The starting design was a 123-residue nanobody directed against an archaeal prefoldin beta subunit.

Target sequence: MATNATAPKNVPQNPQDLEQKLSDFQNLQRQLQMLSMQRQQVAMQLDEIKMAEEEMAKSKGALFRAVGSLILESSREDIKTHLKERKETLDMRASVTSKQEEKVRKQLTDLRSELEEAAKMAAPAQ

Starting nanobody: QVQLVESGGGLVQAGGSLRLSCAASGSISDINVMGWYRQAPGKERELVAAILDDGTAKYADSVKGRFTISRDNAKNTVYLQMNSLKPEDTAVYYCNFFAFITSRGILGPVDYWGKGTPVTVSS

Backbone model:
């Protein structure tokens, strides 16, 4: 993706501005990594719910669930309601995490273009 | 430093209505999800309703059609209108805000919780 003559006014104007933009780029990359880890953690928890639902469909014995550090016996209907509510919470978290990832990816793309344009302007220097 | 303050709880007769509200004491920008949870004696805390920043709302099956969640982004305030209340709705109601917060250059997910407001529905 080449930058062109229509580069925006936020192209770095001096060495201090360039250093700030490079630092911002690195921070955004770290934020994206953290958001990706968050999405993976939510996906793992959703997989655990799917596995619990499958095991519950096979089981005829007493059912238990974890509440913080406690393990409590629960009715099948209470477990189903709990899993459904947990799934709704995790789906909402996945949705807002994905929206945040999109925001950071756009910021990275824009900042990358600004840095590439700055590098082109600096490269012919003797 | 950020605290959530709930209000609007109390004692009400079955069939009645209450409106809960919750606002942040302090500055939080761009709250992604606002929600209400409840905990009855001897039970675990459960989701009642949640609303995303785009206005999408989700409800527990037990409250659909009776409760309405709404939010005011300018005031960082969430509301729960509870109609046709039943004794089974008796619980402590907790407000929850979920946001991505940047602190010292690190972005992370943060949950804020209120201290709870009791709601008692008498038969």
């Amino acid at each position: 993706m080449a930058t062109n003559a229509t580069a925006p006014k936020n192209v770095p104007q001096n060495p201090q501005d360039l250093e700030q933009k490079l630092s911002d780029f690195q921070n955004l990359q770290r934020q994206l990594q953290m958001l990706s880890m968050q999405r993976q953690q939510v996906a793992m928890q959703l997989d655990e719910i799917k596995m619990a639902e499958e095991e519950m469909a096979k089981s005829k014995g007493a059912l238990f669930r974890a509440v913080g550090s406690l393990i409590l016996e629960s009715s099948r209907e209470d477990i189903k309601t709990h899993l459904k509510e947990r799934k709704e919470t995790l789906d909402m978290r996945a949705s807002v995490t994905s929206k945040q990832e999109e925001k950071v990816r756009k910021q990275l793309t824009d900042l990358r273009s600004e840095l590439e344009e700055a590098a082109k302007m600096a490269a012919p220097a003797q | 430093q950020v605290q959530l303050v709930e209000s609007g709880g109390g004692l009400v007769q079955a069939g009645g209505s209450l409106r809960l509200s919750c606002a942040a004491s302090g500055s939080i920008s761009d709250i992604n999800v606002m929600g209400w949870y409840r905990q009855a004696p001897g039970k675990e805390r459960e989701l009642v309703a949640a609303i995303l920043d785009d206005g999408t709302a989700k409800y527990a099956d037990s409250v659909k059609g009776r409760f309405t969640i709404s939010r005011d982004n300018a005031k960082n305030t969430v509301y729960l209108q509870m109609n046709s209340l039943k004794p089974e709705d008796t619980a402590v109601y907790y407000c929850n805000f979920f946001a991505f917060i940047t602190s010292r250059g690190i972005l992370g997910p943060v949950d804020y919780w209120g201290k709870g407001t009791p709601v008692t529905v008498s038969s």

All structures and binding effects described here came from computational prediction, not from experiment. Numbering ran sequentially along each chain, not by an antibody scheme.

The nanobody sat on a mostly helical surface. Its N32 and V33 (CDR1), L52 (CDR2), and F98 and F100 (CDR3) gathered around target V96. Binder A50, L52 and K58 covered target M92, while F100 and L107 reached target L35. Salt bridges joined binder E44, D54, K58, D61 and D111 to target R65, K99, E88, K84 and R93, respectively. Each step made replacements in the template, the best design up to that point.

## Step 1

Against the target, N to F at position 32, F to I at position 100 and P to T at position 109 made for a far worse predicted binder. In the template, N32 had touched target V96, P109 had met target Q38, and F100 had spanned target L35, V96, T97 and Q100. The variant could not be placed reliably, so the loss of that broad ring was only a possible cause.

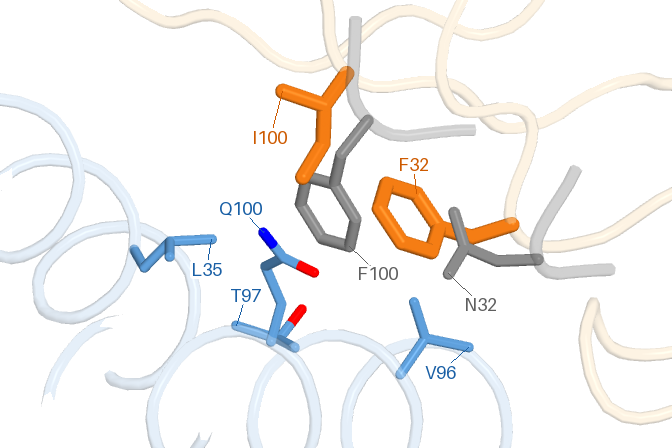
F to I at position 100 and N to F at position 32, with old side chains gray, new ones orange, and target L35, V96, T97 and Q100 blue. The close-ups each come from a single predicted structure, whose polar contacts are dashed; a bond that most other predictions lack is treated as absent in the text.

## Step 2

Predicted binding after F to R at position 98, F to L at position 100 and I to L at position 106 was far weaker. F98 had lain against target R93 and V96, whereas I106 had only grazed the target. No dependable pose emerged. An arginine near target R93 might have been repelled, and leucine might have covered less surface than F100.

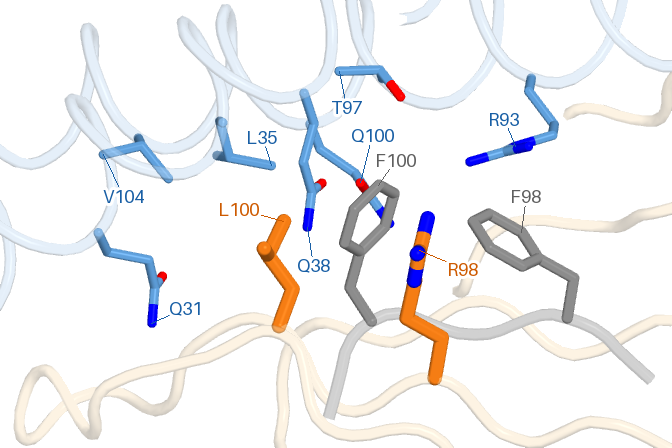
F to L at position 100 and F to R at position 98, with target L35, R93, T97 and Q100.

## Step 3

Computed for L to E at position 52, K to N at position 58 and G to I at position 108: weaker binding. E52 stayed against target M92 and V96 and added a salt bridge to target K99. However, N58 lost the lysine's bridge to target E88 and most of its contact with M92, and binder F100 came off target V96. These losses may have outweighed the new bridge. Position 108 made no lasting contact in either form.

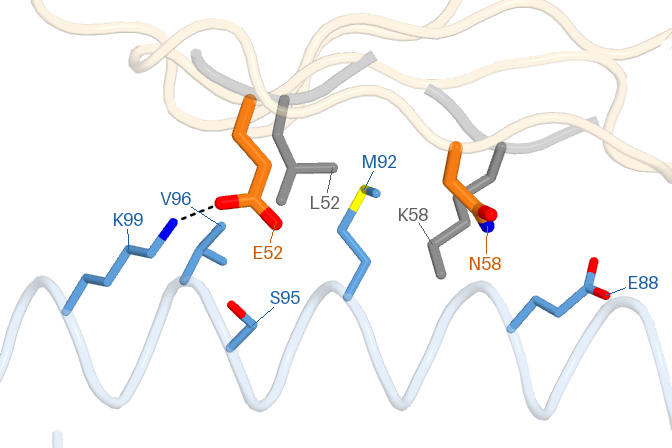
L to E at position 52 and K to N at position 58, with target E88, M92, V96 and K99.

## Step 4

Introducing V to S at position 33, L to Y at position 52 and D to R at position 111 was predicted to lower binding sharply. V33 and L52 had given target V96 nonpolar cover, and D111 had paired with target R93. The new pose was uncertain, but charge reversal beside that arginine and disturbed hydrophobic packing were both plausible costs.

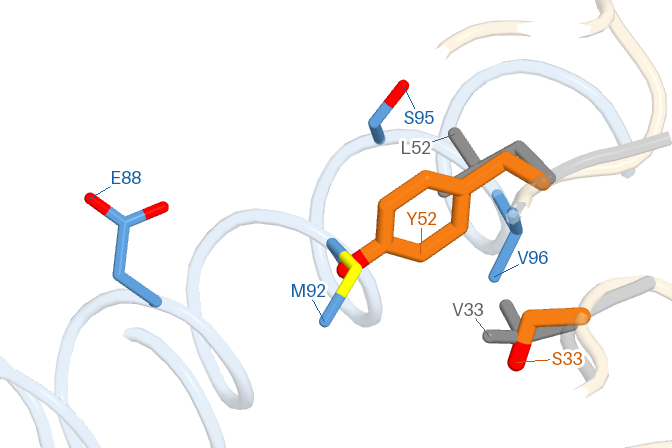
L to Y at position 52 and V to S at position 33, overlaid on the template's pose, with target M92, S95 and V96.

## Step 5

When introduced into the starting design, T to K at position 56, L to I at position 107 and G to A at position 108 improved predicted binding. I107 kept the leucine's contacts with target Q31 and L35 and also reached target M34 and Q100. Positions 56 and 108 had no persistent contact before or after. The wider packing may have helped, although no replacement was tested alone. All three entered the template.

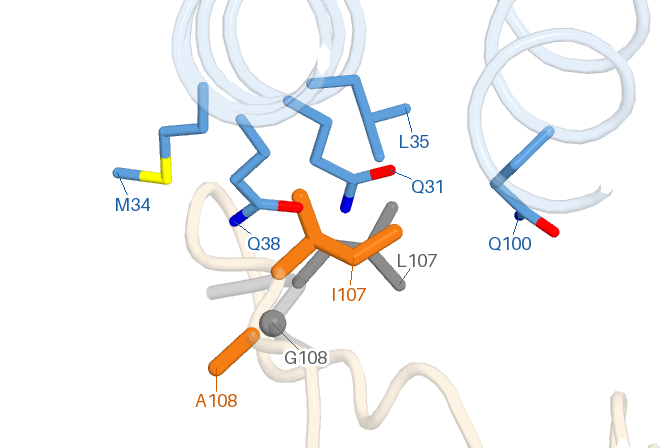
L to I at position 107 and G to A at position 108, with target Q31, M34, L35 and Q100.

## Step 6

Against the target, N to M at position 32, V to H at position 33 and G to I at position 105 made for a much poorer binder in the model. M32 and H33 still met target V96, H33 added a hydrogen bond to target R93, and I105 leaned on target R30, which glycine had only brushed. Binder S103 gained a backbone hydrogen bond to target Q31, while L52 left target V96. These contacts did not explain so large a drop.

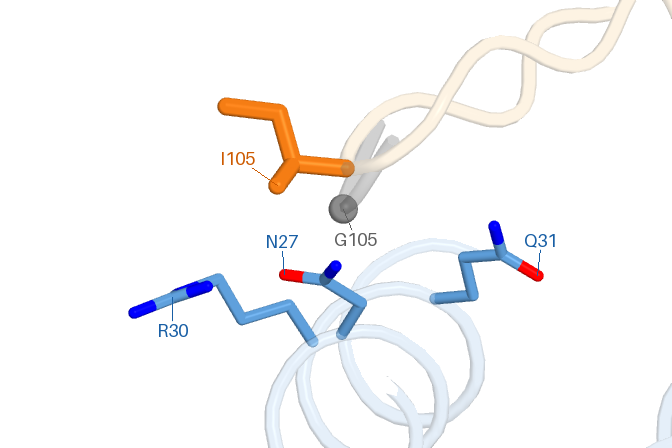
G to I at position 105, with target N27, R30 and Q31.

## Step 7

Modelled binding after F to W at position 98, F to Y at position 100 and S to T at position 103 was stronger. W98 remained against target R93 and V96. Y100 kept the old ring's contacts, reached target Q38 and hydrogen-bonded to target T97, suggesting that a hydroxyl-bearing ring suited this partly polar patch. Position 103 had no steady contact either way.

Elsewhere, binder I31 settled against target V96, K99 and Q100, while N32 and L52 lost packing with target V96, and I106 with target M34. The three replacements were carried forward together.

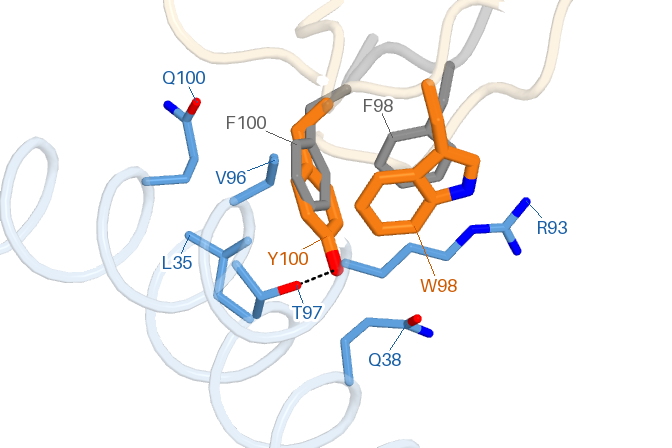
F to Y at position 100 and F to W at position 98, with target L35, Q38, R93, V96 and T97.

## Step 8

Computed for V to Y at position 33, D to Q at position 54 and A to N at position 99: weaker binding. Y33 kept target M92 but traded V96 for R93. Q54 reduced the salt bridge with target K99 to a hydrogen bond, and N99 lost a faint contact with target V96. Binder I31 also left the surface, although N32, N96 and I106 gained contacts. The lost charge and rearranged packing probably cost more than those gains returned.

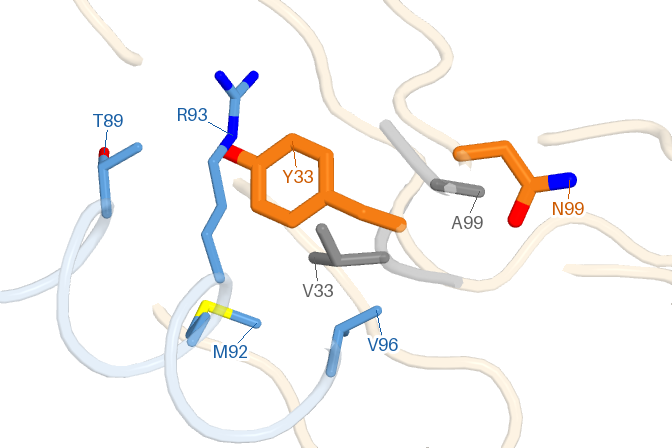
V to Y at position 33 and A to N at position 99, with target M92, R93 and V96.

## Step 9

Introducing Y to H at position 59, Y to T at position 100 and T to S at position 102 greatly lowered predicted binding. Y59 and T102 had been marginal to the interface, whereas Y100 had stretched from target L35 across to T97. Threonine was probably too short to do the same, though there was no trustworthy pose to confirm it.

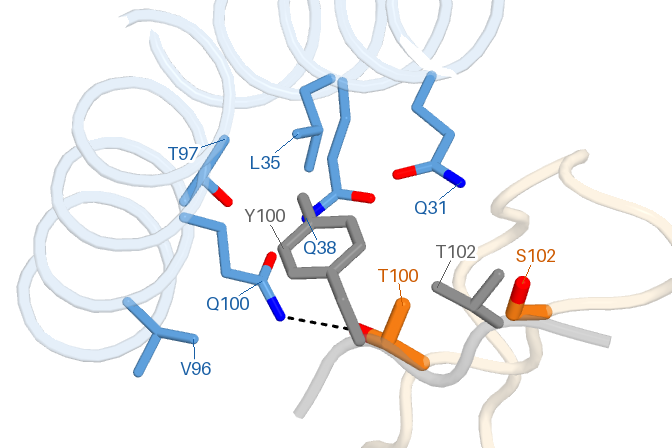
Y to T at position 100 and T to S at position 102, with target Q31, L35, V96 and T97.

## Step 10

When introduced into the template, W to F at position 98, I to L at position 101 and I to L at position 107 had little effect on computed binding. F98 met target R93 and V96 as tryptophan had, L107 held target Q31, M34 and L35 but not Q100, and position 101 stayed out of steady contact. Binder K58 gained a salt bridge to target E88. The original residues at 98 and 107 thus seemed adequate here, hinting that other replacements contributed to the earlier gains. The template was retained.

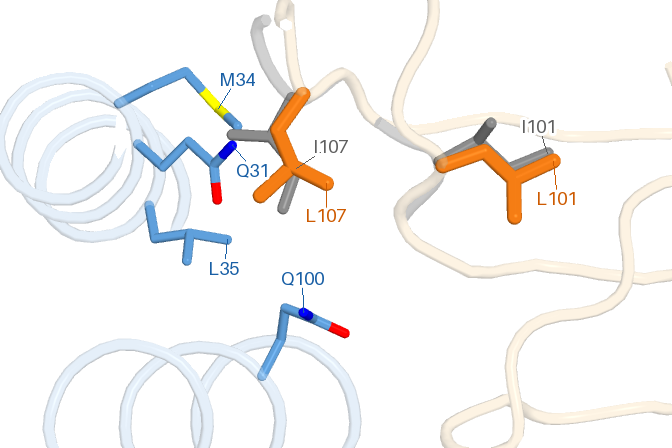
I to L at positions 107 and 101, with target Q31, M34, L35 and Q100.

## Step 11

Against the target, W to D at position 98, Y to R at position 100 and D to G at position 111 made for a far weaker predicted binder. Charged groups replaced the rings around target V96, and the acid paired with target R93 disappeared. The variant found no convincing placement, perhaps partly because burying charge against nonpolar surface is costly.

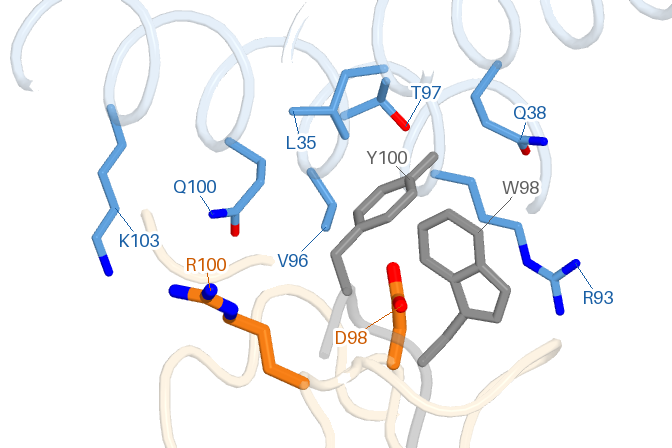
Y to R at position 100 and W to D at position 98, overlaid on the template's pose, with target L35, R93, V96 and T97.

## Step 12

Expected binding after S to M at position 29, D to T at position 53 and D to R at position 111 was much weaker. S29 had only skimmed target Q100, but D53 and D111 had formed salt bridges with target K99 and R93. The pose was unresolved. Removing one acid and reversing the other likely spoiled the match to this basic stretch.

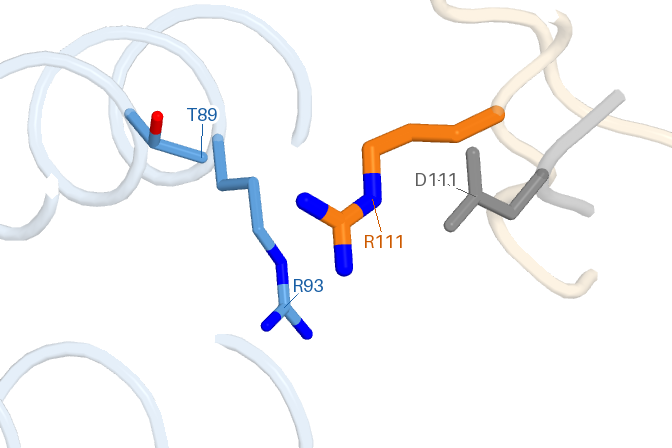
D to R at position 111, with target T89 and R93.

## Step 13

Computed for I to S at position 31, V to I at position 33 and G to A at position 105: essentially unaltered binding. S31 kept target K99 but gave up V96, Q100 and K103, while I33 added target R93 to M92 and V96. A105 rested against target N27 and R30, and the backbone hydrogen bond to target Q31 passed from binder position 105 to R104. Among other shifts, binder Y37 lost its hydrogen bond to target T89. Gains and losses apparently balanced, and the template stood.

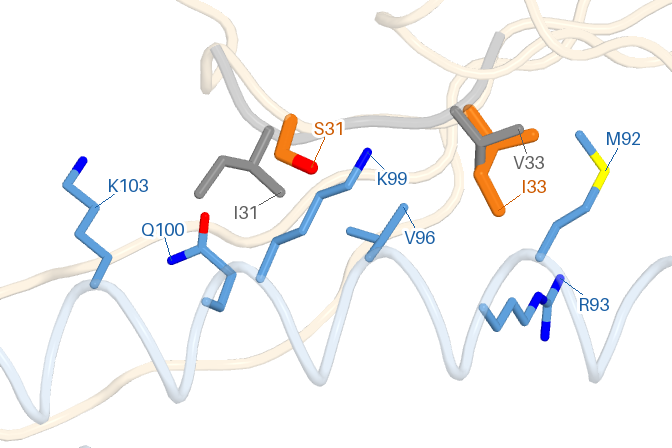
I to S at position 31 and V to I at position 33, with target M92, R93, V96 and K99.

## Step 14

Introducing D to W at position 53, W to Q at position 98 and I to Y at position 107 lowered modelled binding steeply. D53 had paired with target K99, W98 had covered target R93 and V96, and I107 had nestled by target M34 and L35. Without a reliable pose, the effects of lost charge, a lost ring and added bulk remained guesses.

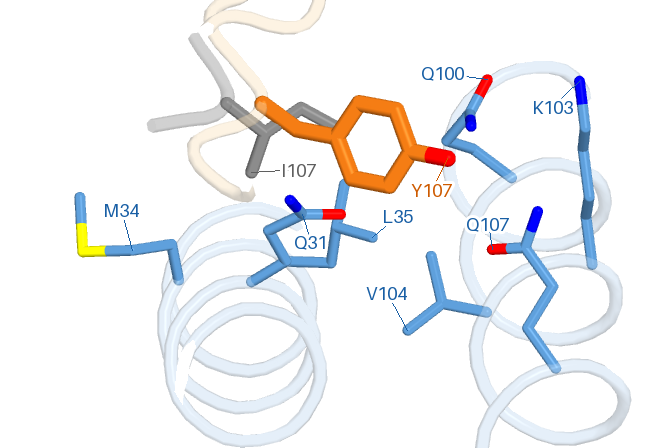
I to Y at position 107, overlaid on the template's pose, with target Q31, M34, L35 and Q100.

## Step 15

When introduced into the template, N to R at position 32, G to L at position 105 and D to G at position 111 severely impaired predicted binding. N32 had been peripheral, the G105 backbone had hydrogen-bonded to target Q31, and D111 had bridged to target R93. The new contacts were uncertain, but the missing acid and a bulky residue in place of a flexible glycine were both suspects.

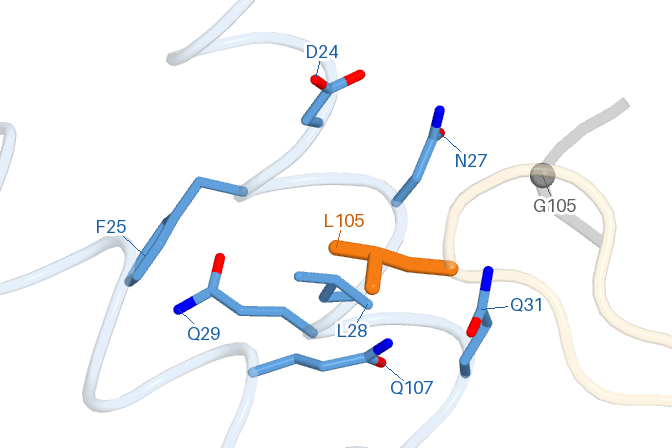
G to L at position 105, overlaid on the template's pose, with target N27, L28 and Q31.

## Step 16

Against the target, D to F at position 30, D to K at position 54 and D to P at position 111 made for a far worse computed binder. The aspartates had paired with target K103, K99 and R93, respectively. No credible pose resulted. Lost charge pairing was a likely cause, and proline may also have distorted CDR3.

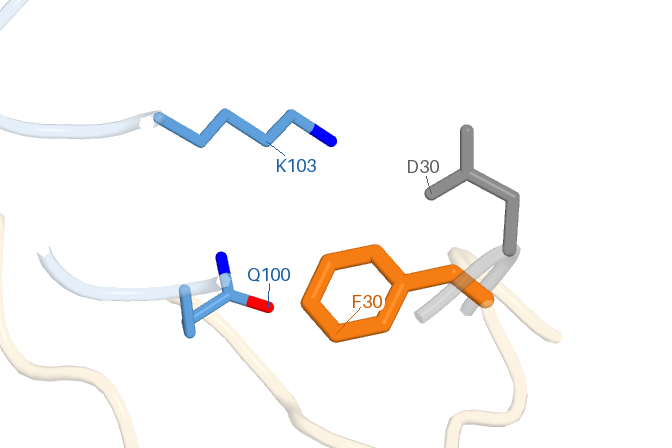
D to F at position 30, overlaid on the template's pose, with target Q100 and K103.

## Final design

The best design came from step 7 and was predicted to bind far better than the start. It carried K56, I107 and A108 from step 5, together with W98, Y100 and T103.

Final nanobody: QVQLVESGGGLVQAGGSLRLSCAASGSISDINVMGWYRQAPGKERELVAAILDDGKAKYADSVKGRFTISRDNAKNTVYLQMNSLKPEDTAVYYCNFWAYITTRGIIAPVDYWGKGTPVTVSS

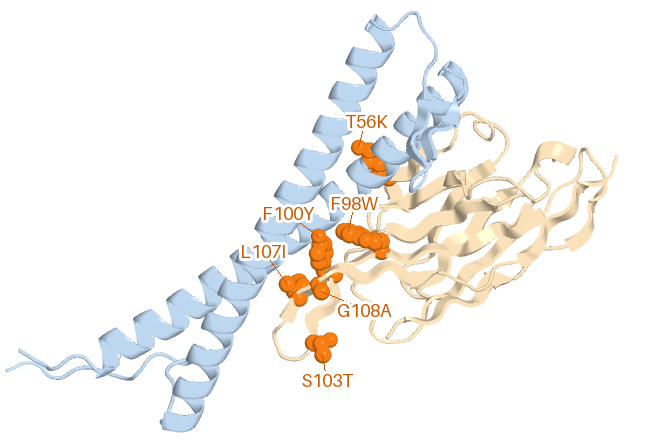
The whole final complex, with the target pale blue, the binder pale orange and side chains that differ from the start as orange spheres.

Because replacements always came in groups, preferences at single positions were inferred. The predictions favored a nonpolar core over target L35, M92 and V96. On the binder, that meant F or W at 98, an aromatic at 100 (Y in the best design), V or I at 33, L at 52, and I or L at 107. Around the core, they favored aspartates at 30, 53, 54 and 111 facing target K103, K99 and R93, and lysine at 58 near target E88 and D91.

They disfavored designs that lost the rings at 98 or 100, put a ring at 33, or carried I or L instead of G or A at 105. Every design that gave up D111, the partner of target R93, was predicted to bind far more weakly.